Designing a minibinder against a bacterial anti-sigma factor antagonist

How can a small helical protein cover greasy side chains without stranding the polar groups beside them? This site on a bacterial anti-sigma factor antagonist poses that problem, mixing leucines and isoleucines with serines, glycines and charged residues.

Target sequence: MTITEETANDVSILTIKGNIMGGPDAEVFYNKVKSLIDANQRKIVLDLSGVKLMNSSGLGILIKSLKPVKESGGDFHLANISEKIDSLFMITKLYTVFSTFDTVADATKAFQGK

Starting binder, 78 residues: SIENFIEDMQTVLEVAAEAIKEGTYDDKRYRRLFIAFLKSARDEVEDGIEQTDDEDDIEILRELVKRIDKMLDKARKQ

Predicted starting complex, target first:
């Protein structure tokens, strides 16, 4: 898993490439999220267009990372989720805690006015 | 670390337990996906057991397998 970051209109866009699995991926992701929180970058878009596989522990990484972001006054907006992930979010009701969007542009625009 | 894996898996299984309690997978399209998700989680936990020698961690991981097996039994009966 690799993470690239760019900033657009005070929104931090994290592009994920590769698989999201437990173990080393958890540390990489938590450290990136912590660095954004420490820098008061509270508007985060997670671009999942490059994610081929996400296992159960990978989903756990996303769920666990949301709480400290929300507690800092920020939020995650998810973009480009696959049909499998979409259906799983429906089953687990994760749409009640994650805001999801078709595109990065839409996910970014949703922070405007905040 | 195996401890971070355990925490991540525990978080996911709490979410899965709510889906079982509410029956949100009780749709033909979703049931197969939910069962596949639970089977994948079970395989990840079994791999975790193989990757550690810590007896306390192994005990926790074995309890997670038992918990997933109970969830699978419930998901298959509907």
């Amino acid at each position: 898993m690799t993470i690239t970051e760019e900033t657009a209109n005070d929104v931090s866009i994290l592009t994920i490439k590769g698989n999201i699995m437990g173990g080393p991926d958890a540390e990489v992701f938590y450290n990136k999220v912590k660095s954004l929180i420490d820098a008061n970058q509270r508007k985060i878009v997670l671009d999942l267009s490059g994610v081929k596989l996400m296992n159960s522990s990978g989903l756990g990484i996303l769920i666990k990372s949301l709480k400290p972001v929300k507690e800092s006054g920020g939020d995650f907006h998810l973009a480009n989720i696959s049909e499998k992930i979409d259906s799983l979010f429906m089953i687990t009701k994760l749409y009640t805690v994650f805001s999801t969007f078709d595109t990065v542009a839409d996910a970014t625009k949703a922070f405007q006015g905040k | 670390s195996i401890e971070n894996f355990i925490e991540d898996m525990q978080t996911v299984l709490e979410v899965a337990a709510e889906a079982i309690k509410e029956g949100t997978y009780d749709d033909k399209r979703y049931r197969r996906l939910f069962i596949a998700f639970l089977k994948s989680a079970r395989d990840e936990v079994e791999d975790g057991i193989e990757q550690t020698d810590d007896e306390d961690d192994i005990e926790i991981l074995r309890e997670l397998v038992k918990r997933i097996d109970k969830m699978l039994d419930k998901a298959r009966k509907q």

All structures and effects described here are computed, and none has been confirmed by experiment. Each mutant is made from, and compared with, the best design so far, called the reference.

Problem: Is Asp8Ala + Ala36Gly a neutral change as far as binding goes?

Solution: No, it is predicted to be beneficial, and the mutant becomes the reference. In the binder's first helix, Asp8 hydrogen-bonds to target Tyr30 and forms a salt bridge with target Lys64. Alanine gives up both but still rests on target Gly60, perhaps sparing the cost of partly burying a charge. Binder Tyr25 also gains contact with target Ile91. Position 36, in the second helix, makes no lasting contact, though its share cannot be separated.

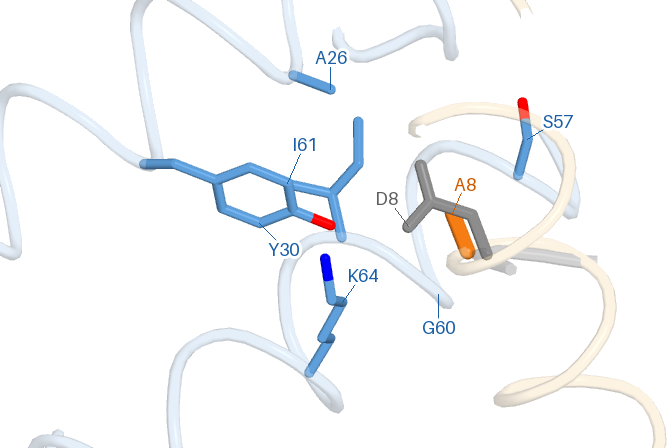
Asp8Ala, with the old side chain gray, the new one orange and target residues, including Tyr30, Gly60 and Lys64, blue. The close-ups each come from a single predicted structure, whose polar contacts are dashed; the text counts only contacts that most of the models share.

Problem: What is the effect of Ser40Gln + Glu44Leu on binding?

Solution: Negative, and strongly so in the prediction, which finds no reliable binding arrangement. On the binder's second helix, Ser40 only grazes target Ser56, but Glu44 hydrogen-bonds to target Asn55 and Ser57 and the backbone of Ser56 and Ser57. Leucine's side chain cannot make such bonds, a likely cause of the loss.

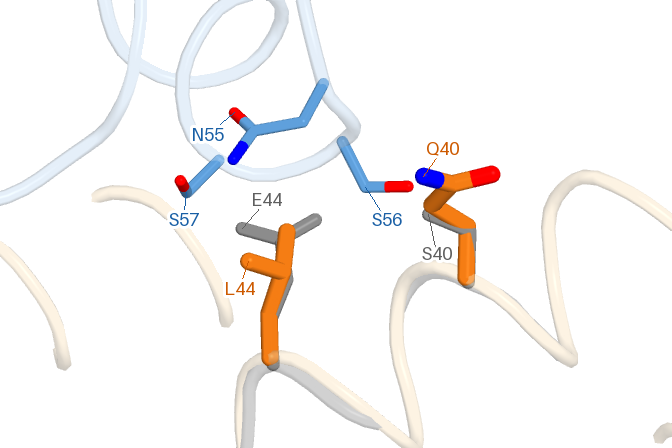
Ser40Gln + Glu44Leu overlaid on the reference pose, beside target Asn55, Ser56 and Ser57.

Problem: Does Glu7Asp + Ser40Tyr push affinity up or down?

Solution: Far down, by prediction, and the binder's placement becomes uncertain. Shortening binder Glu7 may strain its salt bridge to target Lys64, while tyrosine may be too bulky beside target Ser56. Either could be responsible.

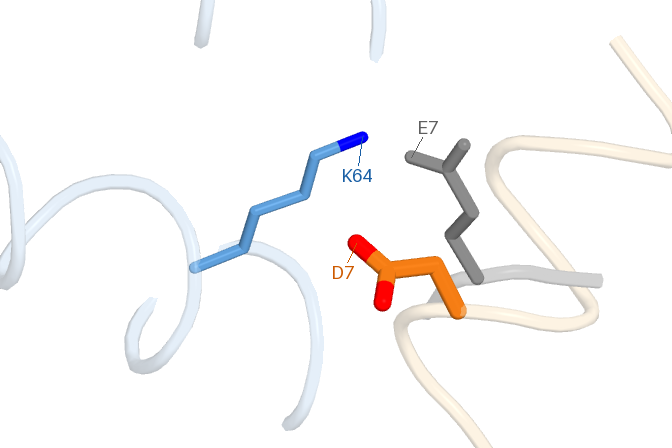
Glu7Asp beside target Lys64.

Problem: Is Ala19Leu + Thr24Ala neutral for binding?

Solution: No, the computed effect is beneficial, and both mutations are kept. Late in the first helix, Leu19 reaches target Thr92 and Lys93, where alanine touched Ile91. In the binder's loop, Ala24 loses threonine's contacts, including a hydrogen bond to the backbone of target Ile91, but binder Tyr30 now bonds to that backbone. These gains may outweigh the packing lost by binder Val15 and Glu22.

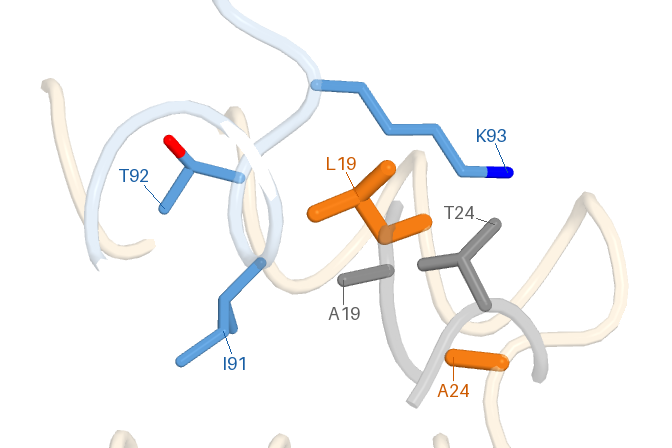
Ala19Leu + Thr24Ala beside target Ile91, Thr92 and Lys93.

Problem: What does Ser1Arg + Ala41Ser do to binding?

Solution: Little: predicted binding is about the same, so the reference stays. At the binder's tip, arginine merely brushes target Gly23 and Pro24, as serine does. Binder Ser41 adds a hydrogen bond to target Ser56, which may only repay the cost of displacing water.

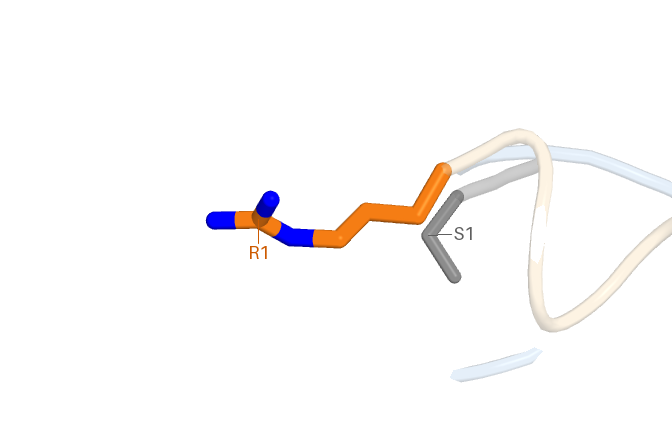
Ser1Arg, with no target residue near enough to draw.

Problem: Would you expect Leu33Ser + Glu44Thr to raise or lower affinity?

Solution: Predicted affinity falls steeply, with no dependable pose. In the second helix, serine takes away the nonpolar surface that Leu33 sets against target Ile91. Threonine can form hydrogen bonds, but lacks the reach and charge that Glu44 offers target Asn55, Ser56 and Ser57.

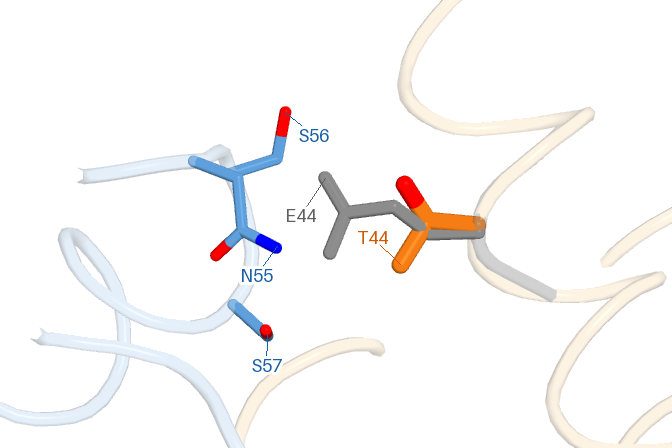
Glu44Thr overlaid on the reference pose, beside target Asn55, Ser56 and Ser57.

Problem: Does Ser1Leu + Phe37Arg leave binding unchanged?

Solution: No, it is predicted to be very detrimental, and no clear complex emerges. Binder Phe37, midway along the second helix, nestles among target Ser56, Leu59, Leu88, Ile91 and Thr92. Putting a charge into this largely greasy hollow is a likelier cause than changing the peripheral Ser1.

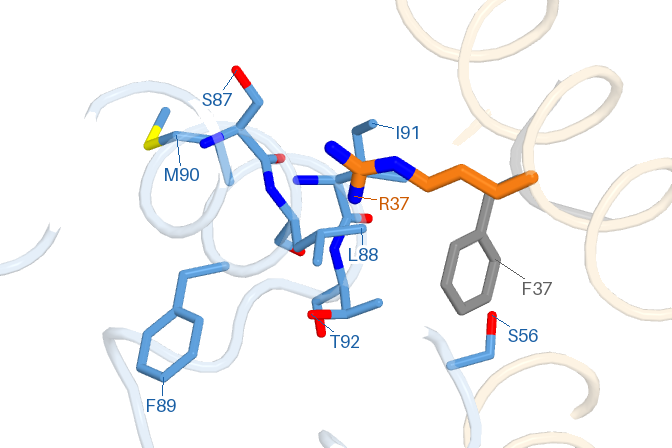
Phe37Arg overlaid on the reference pose, near target Ser56, Leu88, Ile91 and Thr92.

Problem: What is the effect of Asn4Asp + Val15His on binding?

Solution: Positive, as computed, and this mutant becomes the reference. In the first helix, Val15 scarcely reaches the target, whereas histidine lies against target Ile63 and Leu94 and hydrogen-bonds to the backbone of Thr92. A ring with polar nitrogens seems suited to this mixed surface. Binder Asp4 keeps contact with target Ala26 but sits near the like charge of Glu27, and binder Met9 loses contact with target Ser56. Histidine is the more plausible contributor, though it is never tested alone.

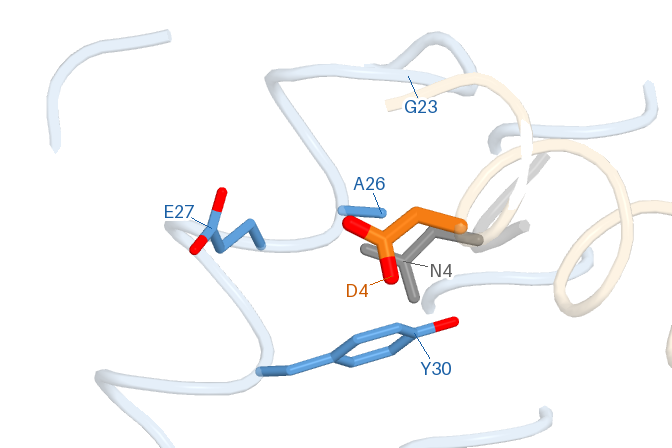
Asn4Asp near target Gly23, Ala26, Glu27 and Tyr30.

Problem: Which way does Ala8Ser + Phe37Tyr move affinity?

Solution: Sharply down, in the prediction. Binder Ser8 keeps alanine's contacts with target Ser57 and Gly60, and Tyr37 keeps phenylalanine's except for target Leu59. That hardly explains so large a drop, though each mutation adds a hydroxyl that may be costly to bury without a partner.

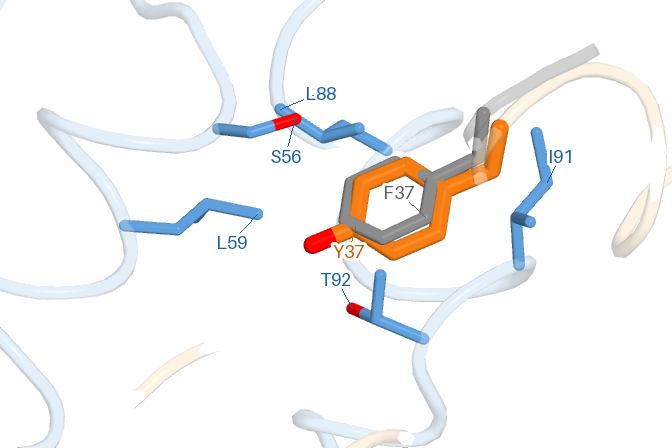
Phe37Tyr among target Ser56, Leu59, Leu88, Ile91 and Thr92.

Problem: Is Leu19Met + Glu44Asp a neutral change?

Solution: No, modelled binding is far worse, and the pose is unresolved. Methionine could plausibly stand in for leucine against target Thr92 and Lys93. Aspartate keeps the charge of binder Glu44 but is a carbon shorter, suggesting that the hydrogen bonds there depend on reach too.

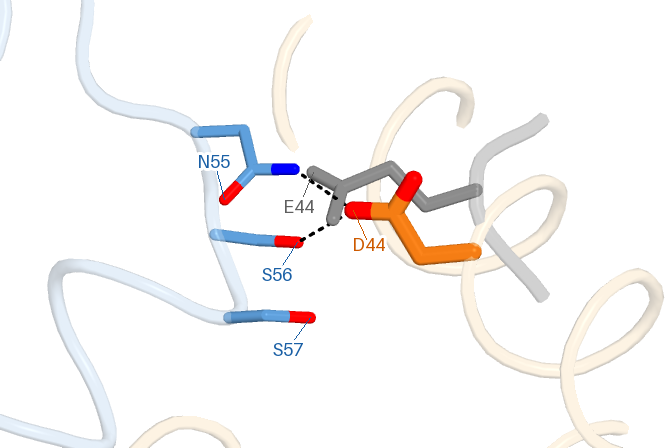
Glu44Asp beside target Asn55, Ser56 and Ser57.

Problem: How would you sum up the effect of Ala8Pro + Leu19Tyr?

Solution: Strongly negative for predicted binding, and the binder shifts on the target. Pro8 touches target Gly60 and Lys64, leaving Ser57, while Tyr19 trades target Thr92 and Lys93 for Ile91. Proline lacks the backbone hydrogen that a helix needs and may distort the first helix. New contacts, including a salt bridge from binder Asp4 to target Lys64, do not compensate.

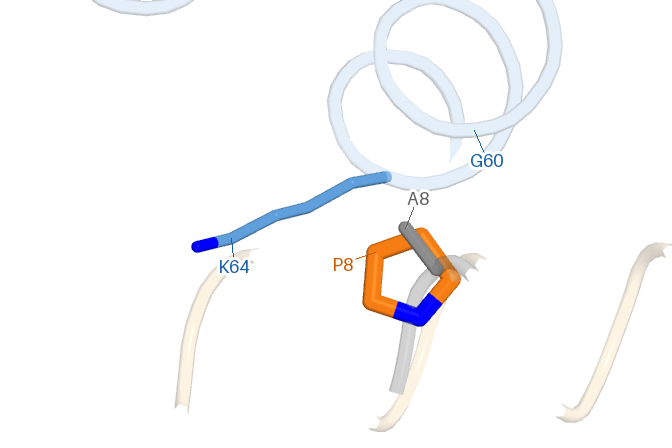
Ala8Pro near target Gly60 and Lys64, with the old binder overlaid on the new pose.

Problem: Does Ser1Tyr + Ala8Glu send affinity up or down?

Solution: Well down, as computed, despite added contacts. Binder Tyr1 leans on target Gly23, and Glu8 hydrogen-bonds to target Tyr30 while pressing against Gly60 and Ile61. As with the original Asp8, a hydrogen bond may not pay for confining a carboxylate here.

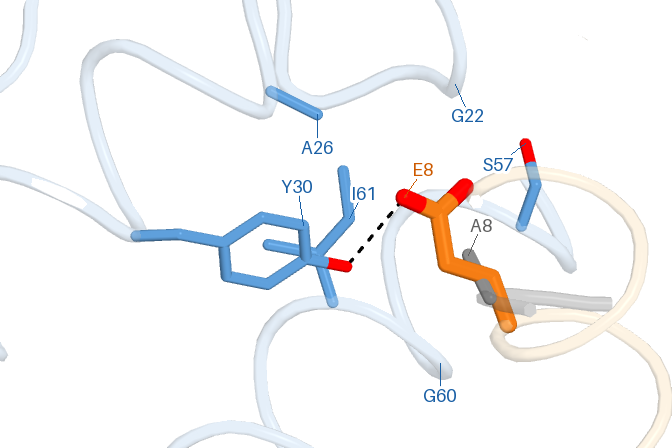
Ala8Glu near target Tyr30, Ser57, Gly60 and Ile61.

Problem: Is binding indifferent to Ala41Leu + Glu44Tyr?

Solution: No, it is expected to suffer greatly, and the binder cannot be placed reliably. Tyrosine probably cannot reproduce glutamate's hydrogen bonds, and leucine, a helical turn away, may crowd target Ser56.

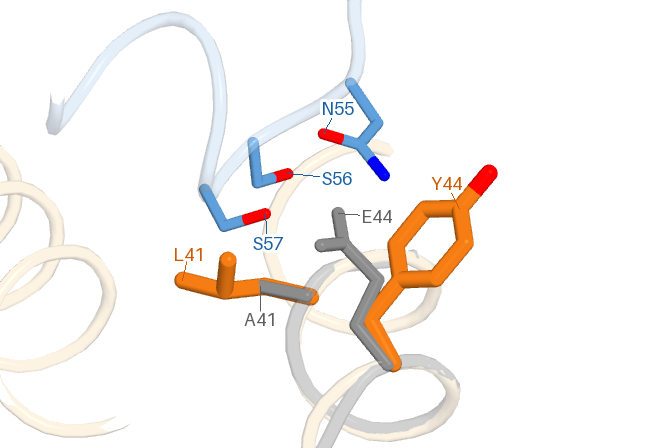
Ala41Leu + Glu44Tyr overlaid on the reference pose, beside target Asn55, Ser56 and Ser57.

Problem: What effect does Ser1Lys + Glu44Met have on binding?

Solution: A very negative one in the prediction, again without a trustworthy pose. Binder Ser1 only skims target Gly23, so suspicion falls on methionine, which has length but no carboxylate to accept the target's hydrogen bonds.

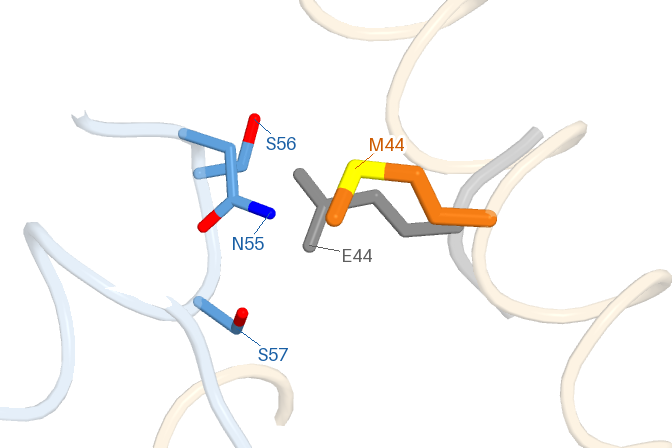
Glu44Met overlaid on the reference pose, beside target Asn55, Ser56 and Ser57.

Problem: Does affinity rise or fall with Ala8Gly + Leu33Tyr?

Solution: It is predicted to fall a long way. Glycine loses alanine's snug fit against target Ser57 and Gly60, and tends to loosen helices. Binder Tyr33 still meets target Ile91, but Glu44 loses a hydrogen bond to target Ser57, hinting that the disturbance spreads.

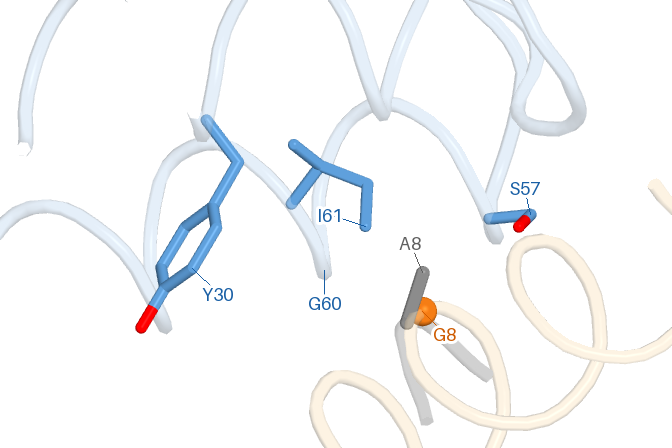
Ala8Gly near target Tyr30, Ser57, Gly60 and Ile61.

Problem: Is Thr11Glu + Phe34Leu neutral as far as binding goes?

Solution: No, it is computed to be detrimental, though less severely. In the first helix, Glu11 gains a salt bridge to target Lys67 but loses threonine's packing against Ile63, possibly a poor trade. Binder position 34 hardly meets target Ile91 either way, so any effect there may come through the binder's own fold.

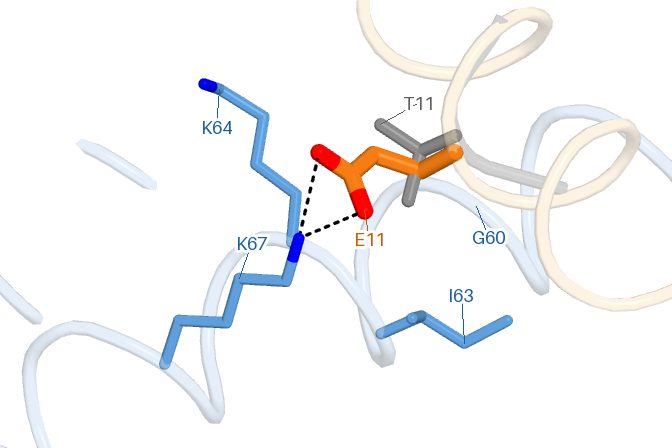
Thr11Glu near target Gly60, Ile63, Lys64 and Lys67.

Problem: How does Thr11Asp + His15Trp affect binding?

Solution: Negatively, by a wide predicted margin, with no convincing pose. Aspartate puts a charge where binder Thr11 lies against target Gly60, Ile63 and Lys64. Tryptophan may be too large to preserve histidine's bond to the backbone of target Thr92.

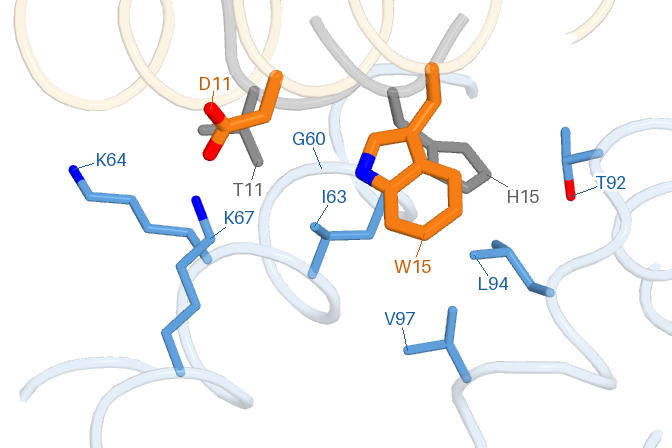
Thr11Asp + His15Trp near target Gly60, Ile63, Lys64, Thr92 and Leu94.

The best design carries Asn4Asp + Asp8Ala + Val15His + Ala19Leu + Thr24Ala + Ala36Gly. Its interface is modelled with confidence, and it is predicted to bind far better than the start.

Final sequence: SIEDFIEAMQTVLEHAAELIKEGAYDDKRYRRLFIGFLKSARDEVEDGIEQTDDEDDIEILRELVKRIDKMLDKARKQ

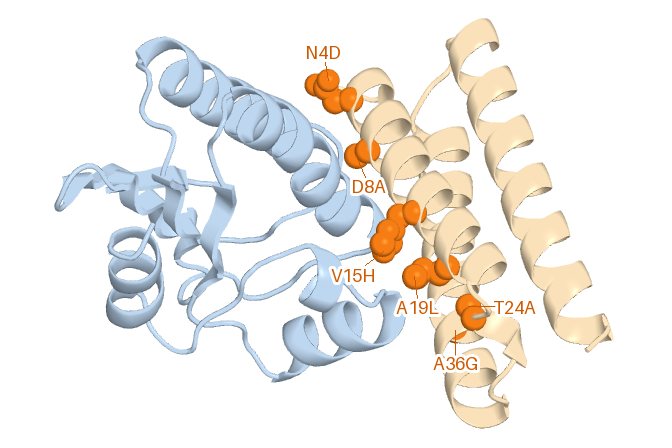
The final complex, with the target pale blue, the binder pale orange and side chains that differ from the start as orange spheres.

What does this target want from a binder? Because mutations come in pairs, each preference is an inference. On the binder's first helix, the predictions favor a small nonpolar Ala8 against target Gly60, a compact uncharged Thr11 by target Ile63, a His15 that both packs and hydrogen-bonds, and Leu19 reaching target Thr92 and Lys93. On the second, they favor Glu44 for bonding to target Asn55, Ser56 and Ser57, nonpolar Phe37 and Leu33 around target Ile91, and Tyr30 bonding to that residue's backbone.

The predictions disfavor every mutant that replaces binder Glu44, even with aspartate. They also argue against a charge or hydroxyl at binder positions 8 and 37, proline or glycine at 8, and acids at 11, even where a new hydrogen bond or salt bridge appears.